Side-chain recognition between a helical minibinder and a DUF2383 protein

The target was a DUF2383 domain-containing protein from Diaphorobacter, and the sequence used may represent a single domain of it.

Target sequence: MFPEKIAKSHLVKLHRMLEDIARASKDLEALRVAYQRIADQCEHEPHGVAGTAVASAVLGQPQASRCAEIVVAHSALKLDIDAALMRGTDGKRVCALLERLDALEDERDALDAELRSTEQSLVMRRPFVVEDPP

The starting design, a minibinder of 74 residues: PSIEEIVERIMSTSDRLEESESDEEKTRLIMELINLLEQLQRALAGSDMSAEEKANILRSVADKIKKAVEVAEQ

Here is the predicted structure of the unmutated complex.
């Protein structure tokens, strides 16, 4: 093996590794920002309209569409519960609404776990290319 | 070796690559950086650090290596 040919092959491999790391870092940052905006929306803007637009714009993925749907459903259900309580609605109906809210929060938590798992997988993106370039 | 030790070796090796004038030495240092990056990824995969901390470490070392390689290629 000649030093010059080895150096070029390894340099190309190193550049590919660096490019893969840069892409993983960018994707991870985008996911972290999207998660933070969804979490903020659930805590600070119960109406959900602005959060839906932000989630859709940042994620651009099936997970973003599902996140947006959960935020909207969660906000609408909280409003329904508040209205039912103000009307003095039957306790069985209020409990049913609360169970639906709990189910949505469980789905949000499952999606958060999925996003965090995706985040960790992005750090360990596909192994660096081991084959020689052309 | 700990993640901190691997990062320190990456930083030191990158500095040596920037200062190197020999193609043979540059080749050895590039091969060592590839090996250290693979070690770092394996160590991060086994670590209980948050994914954010892991990504910050990888970005920091990648930026350092990229700069050293750009200098060495001139």
């Amino acid at each position: 093996m000649f030093p010059e040919k080895i150096a070029k092959s390894h340099l190309v491999k190193l550049h590919r590794m660096l490019e893969d790391i840069a892409r993983a870092s960018k994707d991870l940052e985008a996911l972290r920002v999207a998660y933070q905006r969804i979490a903020d929306q659930c805590e600070h803007e119960p109406h959900g309209v602005a959060g839906t637009a932000v989630a859709s714009a940042v994620l651009g993925q099936p997970q973003a569409s599902r996140c947006a749907e959960i935020v909207v459903a969660h906000s609408a259900l909280k409003l329904d519960i508040d209205a039912a309580l103000m009307r003095g609605t039957d306790g069985k109906r209020v409990c049913a609404l609360l169970e639906r809210l709990d189910a949505l929060e469980d789905e949000r938590d499952a999606l958060d776990a999925e996003l965090r798992s995706t985040e960790q997988s992005l750090v360990m993106r596909r192994p660096f290319v081991v084959e020689d370039p052309p | 070796p700990s993640i901190e030790e691997i990062v320190e070796r990456i930083m030191s090796t990158s500095d040596r690559l920037e200062e190197s004038e020999s193609d043979e030495e540059k080749t050895r240092l590039i091969m060592e950086l590839i090996n250290l990056l693979e070690q770092l990824q394996r160590a991060l995969a086994g670590s209980d650090m948050s994914a954010e901390e892991k990504a910050n470490i990888l970005r920091s070392v990648a930026d350092k290596i990229k700069k050293a390689v750009e200098v060495a290629e001139q």

The site centered on a helical stretch near the target's N-terminus, where nonpolar Leu11, Leu14, Met17, Leu18 and Ile21 lay among His10, Lys13 and His15. The starting binder presented its second and third helices to this surface and also reached target Val123, Met124 and Phe128. All structures and effects on binding described here were computed, and none was measured. Each variant was made from, and compared with, the current lead, the best design up to that point.

The first variant changed Gln41 to Ile in the binder's second helix, and its predicted affinity was much higher. The glutamine had rested against target Met124 and Phe128. With isoleucine the binder shifted, and position 41 met target Ser75, Ala76 and Leu79. Binder Glu38 and Arg42 also reached Leu79, and binder Leu37 gained target Ile21. A compact hydrocarbon side chain probably suited this patch because it could cover small and nonpolar residues without burying an amide. This variant became the current lead.

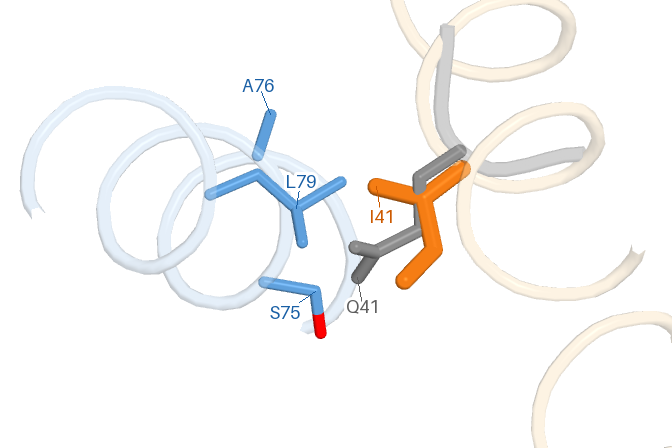
Gln41 to Ile, with the earlier binder superposed on the new pose, the old side chain in gray, the new one in orange and target Ser75, Ala76 and Leu79 in blue. Throughout, dashed lines are the polar contacts of just the one model drawn; the description keeps to bonds found in a majority of the models.

Mutation of the adjacent Arg42 to Asn was predicted to impair binding severely. Arginine had lain against target Leu79 and formed a salt bridge with Asp80, whereas asparagine kept no steady contact. The binder moved, and its Glu38 and Ile41 lost target Leu79 and Ser75, respectively. A short, neutral amide apparently could not replace a side chain offering both reach and positive charge. Arg42 was retained.

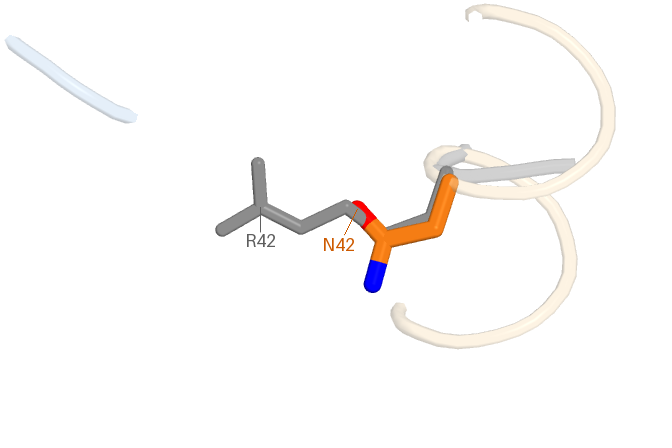
Arg42 to Asn, with the binders superposed and no target residue near enough to be drawn.

A variant combining Ile30 to Thr, Ile41 to Ser and Arg59 to Thr had much lower predicted affinity and was discarded. In the current lead, Ile30 touched target His10, Leu11 and Leu14, Ile41 covered the patch around target Ala76, and Arg59 paired with target Glu29. The variant could not be placed reliably on the target. Its small hydroxyl side chains gave up nonpolar surface and a charge together, so the cost could not be assigned to any one mutation.

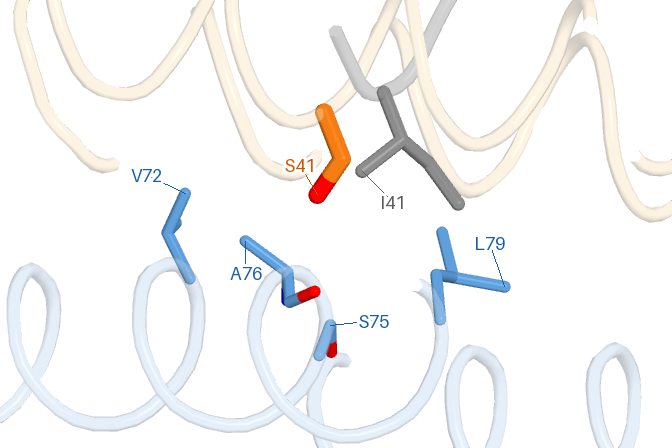
Ile41 to Ser beside target Val72, Ser75, Ala76 and Leu79.

Met31 to Ile, Ile34 to Thr and Arg59 to Met were together predicted to improve binding. Position 31 stayed against target His10. Thr34 gave up target Leu14, but kept His10, Lys13 and Met17 and added a hydrogen bond to the His10 backbone. On the third helix, Met59 lay against target Ser25 and Glu29 in place of the salt bridge. The new hydrogen bond and packing may have outweighed the losses, which included outlying contacts with target Ile6 and Leu11, although no mutation was tested alone. All three were carried forward with Ile41 as the current lead.

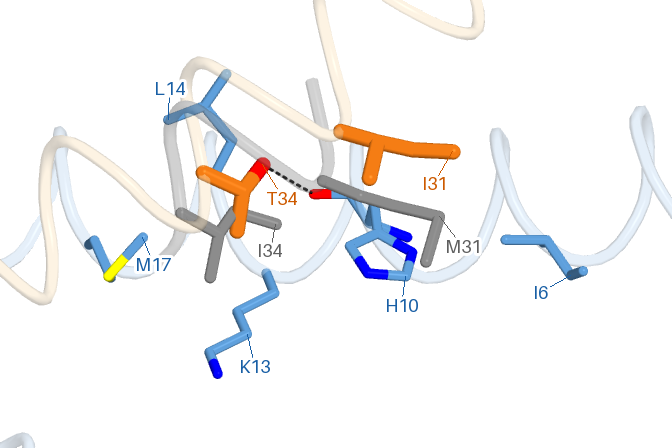
Ile34 to Thr and Met31 to Ile, with target Ile6, His10, Lys13, Leu14 and Met17.

Changing Glu52 to Ile in the third helix lowered predicted affinity. Glutamate had only grazed target Arg32 and Ala68. Isoleucine settled against Ala68, but the hydrogen bond from binder Thr34 to the target backbone disappeared. The added nonpolar contact perhaps failed to repay this loss and the removal of a negative charge near Arg32. The mutation was not kept.

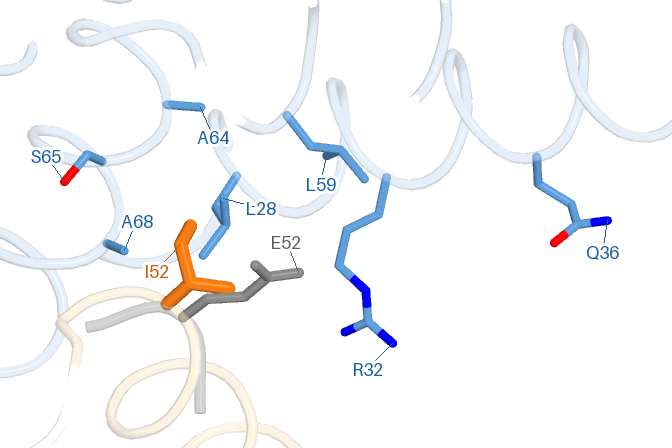
Glu52 to Ile among target residues including Leu28, Arg32, Ser65 and Ala68.

The combination of Leu33 to Glu, Glu52 to Ala and Lys66 to Ser was predicted to be very harmful and was set aside. Glu33 made fuller contact with target Leu14 than leucine had, while Ala52 and Ser66 only brushed target Ala68 and Leu18, respectively. Binder Met59 gained target Leu28. One plausible liability, not tested alone, was the carboxylate beside Leu14, since a charged group pays to shed water and receives little in return from a hydrocarbon neighbor.

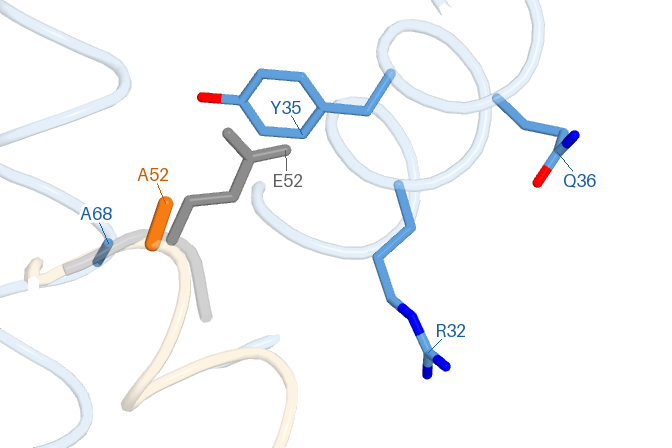
Glu52 to Ala, with target Arg32, Tyr35, Gln36 and Ala68.

With the single mutation Glu38 to Leu, predicted affinity was much lower. This second-helix glutamate had linked two parts of the target, forming a salt bridge with Lys13 while leaning on Leu79. No dependable pose emerged for the variant. Leucine could in principle have supplied nonpolar contact but not the ion pair, which suggested that the charge mattered. Glu38 stayed.

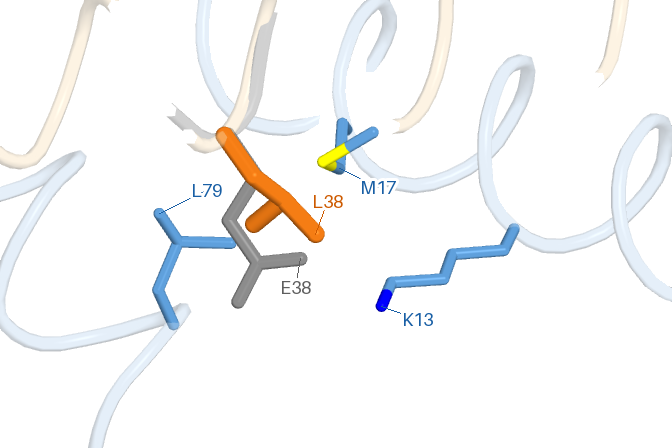
Glu38 to Leu, superposed on the earlier pose, with target Lys13, Met17 and Leu79.

Three conservative mutations, Ile30 to Leu, Glu38 to Asp and Leu58 to Ile, were jointly predicted to impair binding greatly and were dropped. In the current lead, Ile30 met target Leu11, Glu38 reached target Lys13, and Leu58 lay against target Ile21 and Val72. The variant's placement was uncertain. Because charge and hydrophobic character were preserved, the result pointed to a need for a particular length or branching at one or more of these positions.

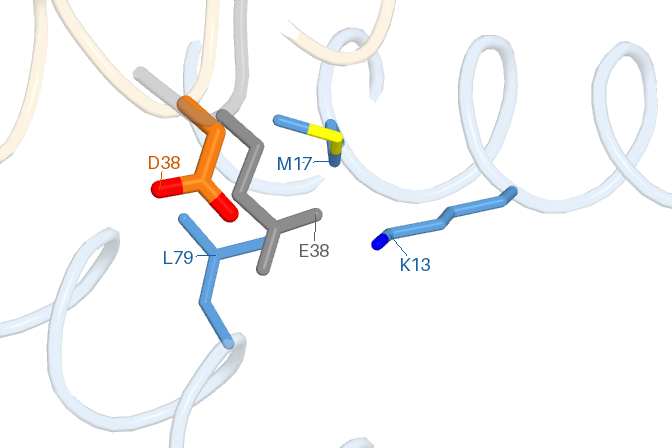
Glu38 to Asp near target Lys13, Met17 and Leu79.

Mutating Lys54 to Tyr in the third helix gave a large fall in predicted affinity, and the lysine was kept. It had made only marginal contact with target Val72, and the variant yielded no trustworthy complex. A rigid aromatic ring may have been hard to accommodate, but the contacts did not explain the size of the effect.

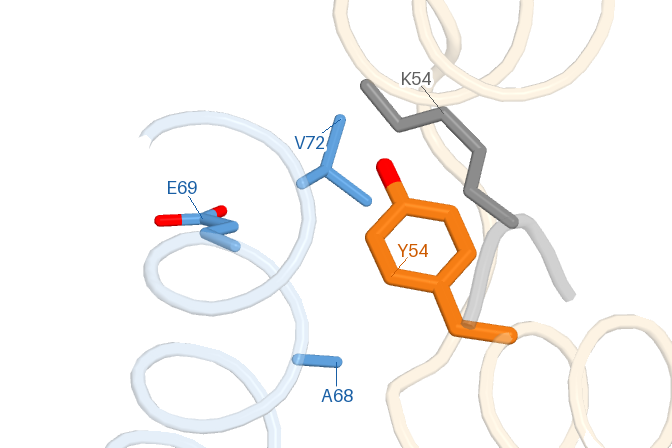
Lys54 to Tyr, with target Ala68, Glu69 and Val72.

The next variant carried Thr34 to Ile, Ile41 to Tyr and Glu52 to Gln, and its predicted affinity was lower. Ile34 regained target Leu14 but lacked the backbone hydrogen bond, and Gln52 only skimmed target Leu28 and Arg32. The pose changed, with Tyr41 now against target Ile21 and Met124, and binder Leu44 and Met49 engaging target Met124 and Gln120, respectively. Binder Glu38 and Arg42 both left target Leu79. This partial return toward the starting arrangement appeared to be a poor exchange, and the current lead stood.

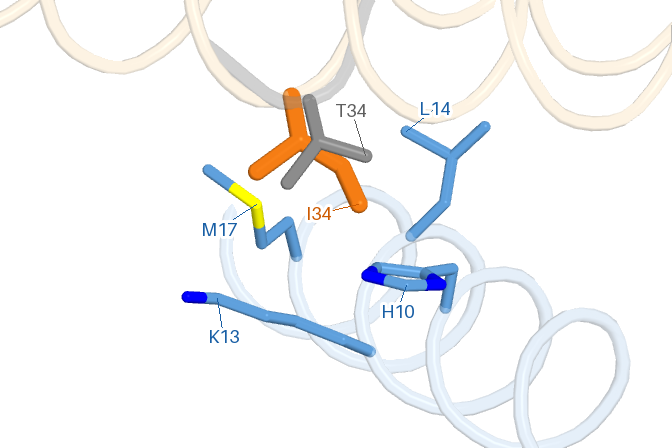
Thr34 to Ile, with the binders superposed beside target His10, Lys13, Leu14 and Met17.

For Leu37 to Phe, Leu58 to Ala and Lys66 to Tyr together, predicted affinity was far lower, and none was kept. In the current lead both leucines touched target Ile21, with Leu37 also on target Met17 and Leu58 on target Val72, while Lys66 just reached target Leu18. The variant had no reliable placement. Added rings may have crowded the interface while alanine left a gap, but these effects were not separated.

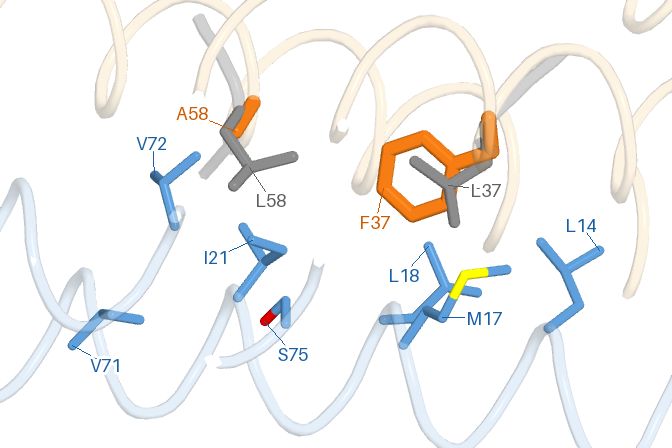
Leu37 to Phe and Leu58 to Ala among target residues including Met17, Ile21 and Val72.

Ile31 to Gln, Arg42 to Asn and Ala45 to Asp, all in the second helix, were predicted to be harmful as a set and were not adopted. Gln31 still touched target His10, although binder Thr34 lost its packing there. Asn42 lacked the salt bridge to target Asp80 and scarcely reached Leu79. Meanwhile Asp45 met target Ala76, and binder Asn56 gained a hydrogen bond to target Arg32. These additions may have softened the penalty seen with Asn42 alone, though that earlier test used a different lead.

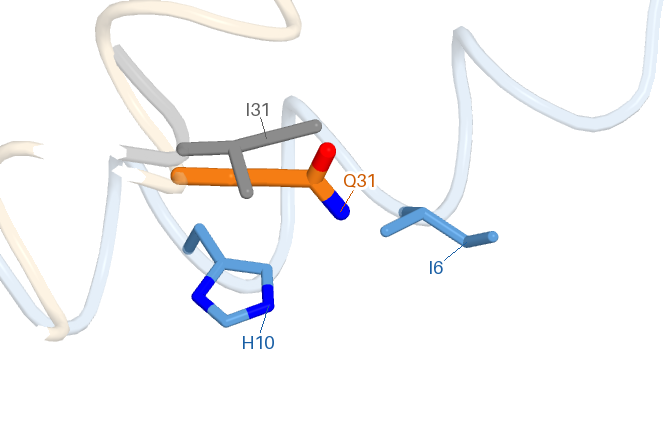
Ile31 to Gln, with target Ile6 and His10.

Ile41 to Tyr on its own was predicted to impair binding severely, so isoleucine remained. It had fitted against target Ser75, Ala76 and Leu79, whereas the tyrosine variant could not be positioned with confidence. The ring was probably too large for this patch, consistent with its displacement in the earlier variant containing Tyr41.

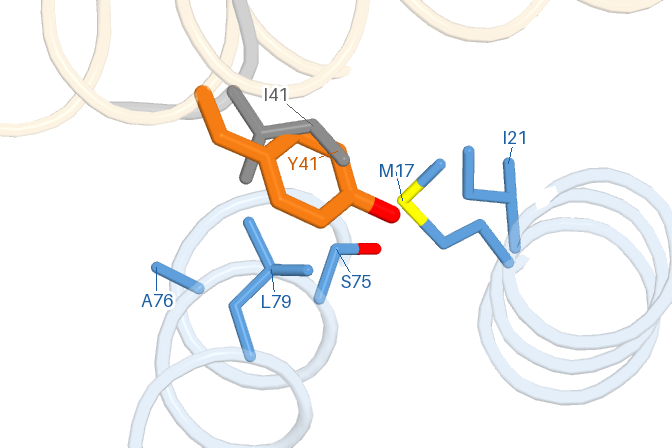
Ile41 to Tyr, superposed on the earlier pose, with target Met17, Ile21, Ser75, Ala76 and Leu79.

A variant with Leu44 to Glu, Ala45 to Arg and Leu58 to Phe had much lower predicted affinity and was rejected. All three original side chains lay near target Val72, Leu58 in firm contact and the others at the margin. The new complex was poorly defined. Two charges and a bulkier ring around a small nonpolar residue offered a plausible joint explanation.

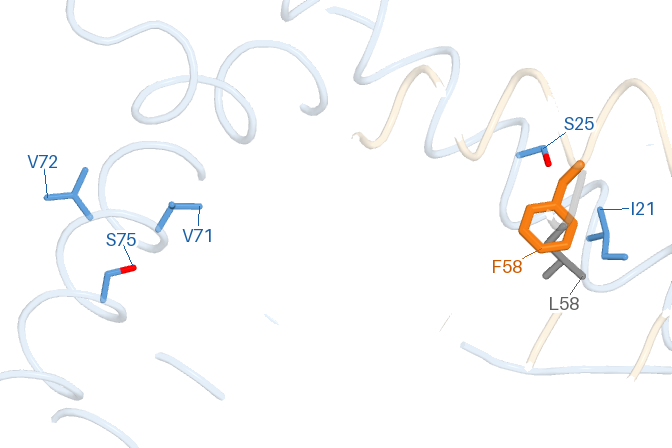
Leu58 to Phe, with target Ile21, Ser25, Val71, Val72 and Ser75.

Combining Ile31 to Glu, Thr34 to Ile and Ile41 to Met was predicted to be very harmful, leaving the current lead unchanged. Ile31 and Thr34 had both engaged target His10, and Ile41 the patch around target Ala76. Without a dependable pose, the cause could have been the new charge, the missing hydroxyl, the more flexible methionine or some mixture of them.

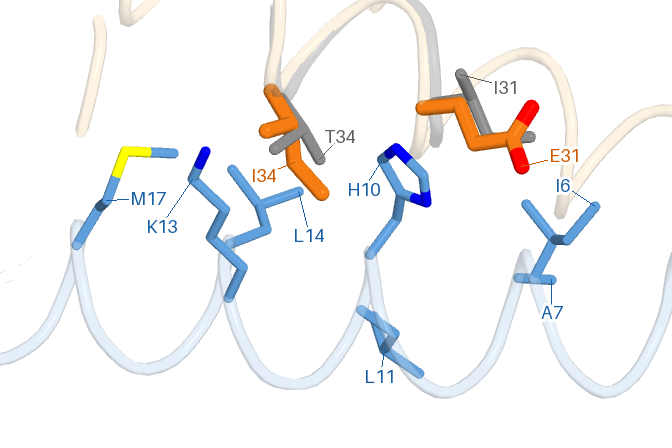
Thr34 to Ile and Ile31 to Glu, superposed on the earlier pose, with target residues including His10, Lys13, Leu14 and Met17.

When Ala51 in the third helix was mutated to Gly, predicted affinity was lower. The alanine methyl group had rested on target Ala68 and Glu69, which glycine hardly reached. Losing this small contact, together with glycine's weak preference for helices, probably accounted for the decline. Ala51 was kept.

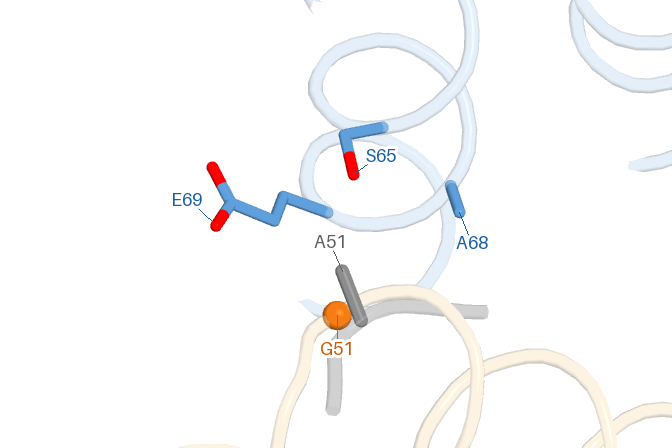
Ala51 to Gly beside target Ser65, Ala68 and Glu69.

Leu44 to Lys, in the second helix, was predicted to impair binding greatly and was discarded. Leucine had only brushed target Val72, and the variant's pose was uncertain. So light a contact did not explain the result, although a charge here might have been partly buried or disturbed the binder's own helical packing.

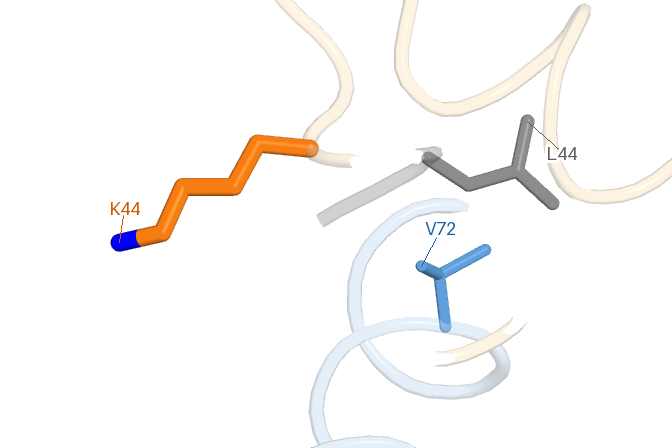
Leu44 to Lys, superposed on the earlier pose, with target Val72.

The best design overall was the fourth variant, carrying Met31 to Ile, Ile34 to Thr, Gln41 to Ile and Arg59 to Met. Its interface was modelled with confidence, and its predicted affinity was much higher than that of the starting design.

Final sequence: PSIEEIVERIMSTSDRLEESESDEEKTRLIIELTNLLEQLIRALAGSDMSAEEKANILMSVADKIKKAVEVAEQ

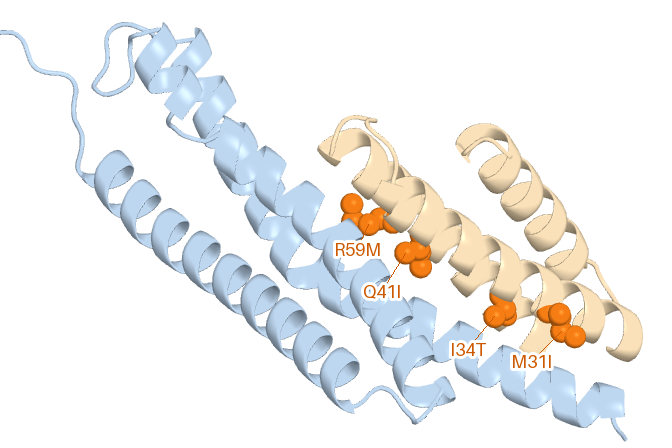
The whole final complex, with the target in pale blue, the binder in pale orange and the side chains that differ from the start as orange spheres.

The predictions favored a binder spanning two helical stretches of the target, from Ala7 to Glu29 and from Ala68 to Asp80. The clearest preference was for a compact, branched hydrocarbon at binder position 41, against target Ser75, Ala76 and Leu79. Binder Ile30, Leu37, Leu58 and Ile65 supplied further aliphatic contact, and Ala51 a useful methyl group. Long charged side chains were favored at binder positions 38 and 42, glutamate for target Lys13 and arginine for target Asp80. Binder Ile31, Met59 and Thr34, with its hydrogen bond to the target His10 backbone, were favored as a group. The predictions argued against tyrosine at binder positions 41 and 54, a charge at 44, glycine at 51 and replacement of Glu52, while changes at 30, 37 and 58 fared poorly but were tested only in combination.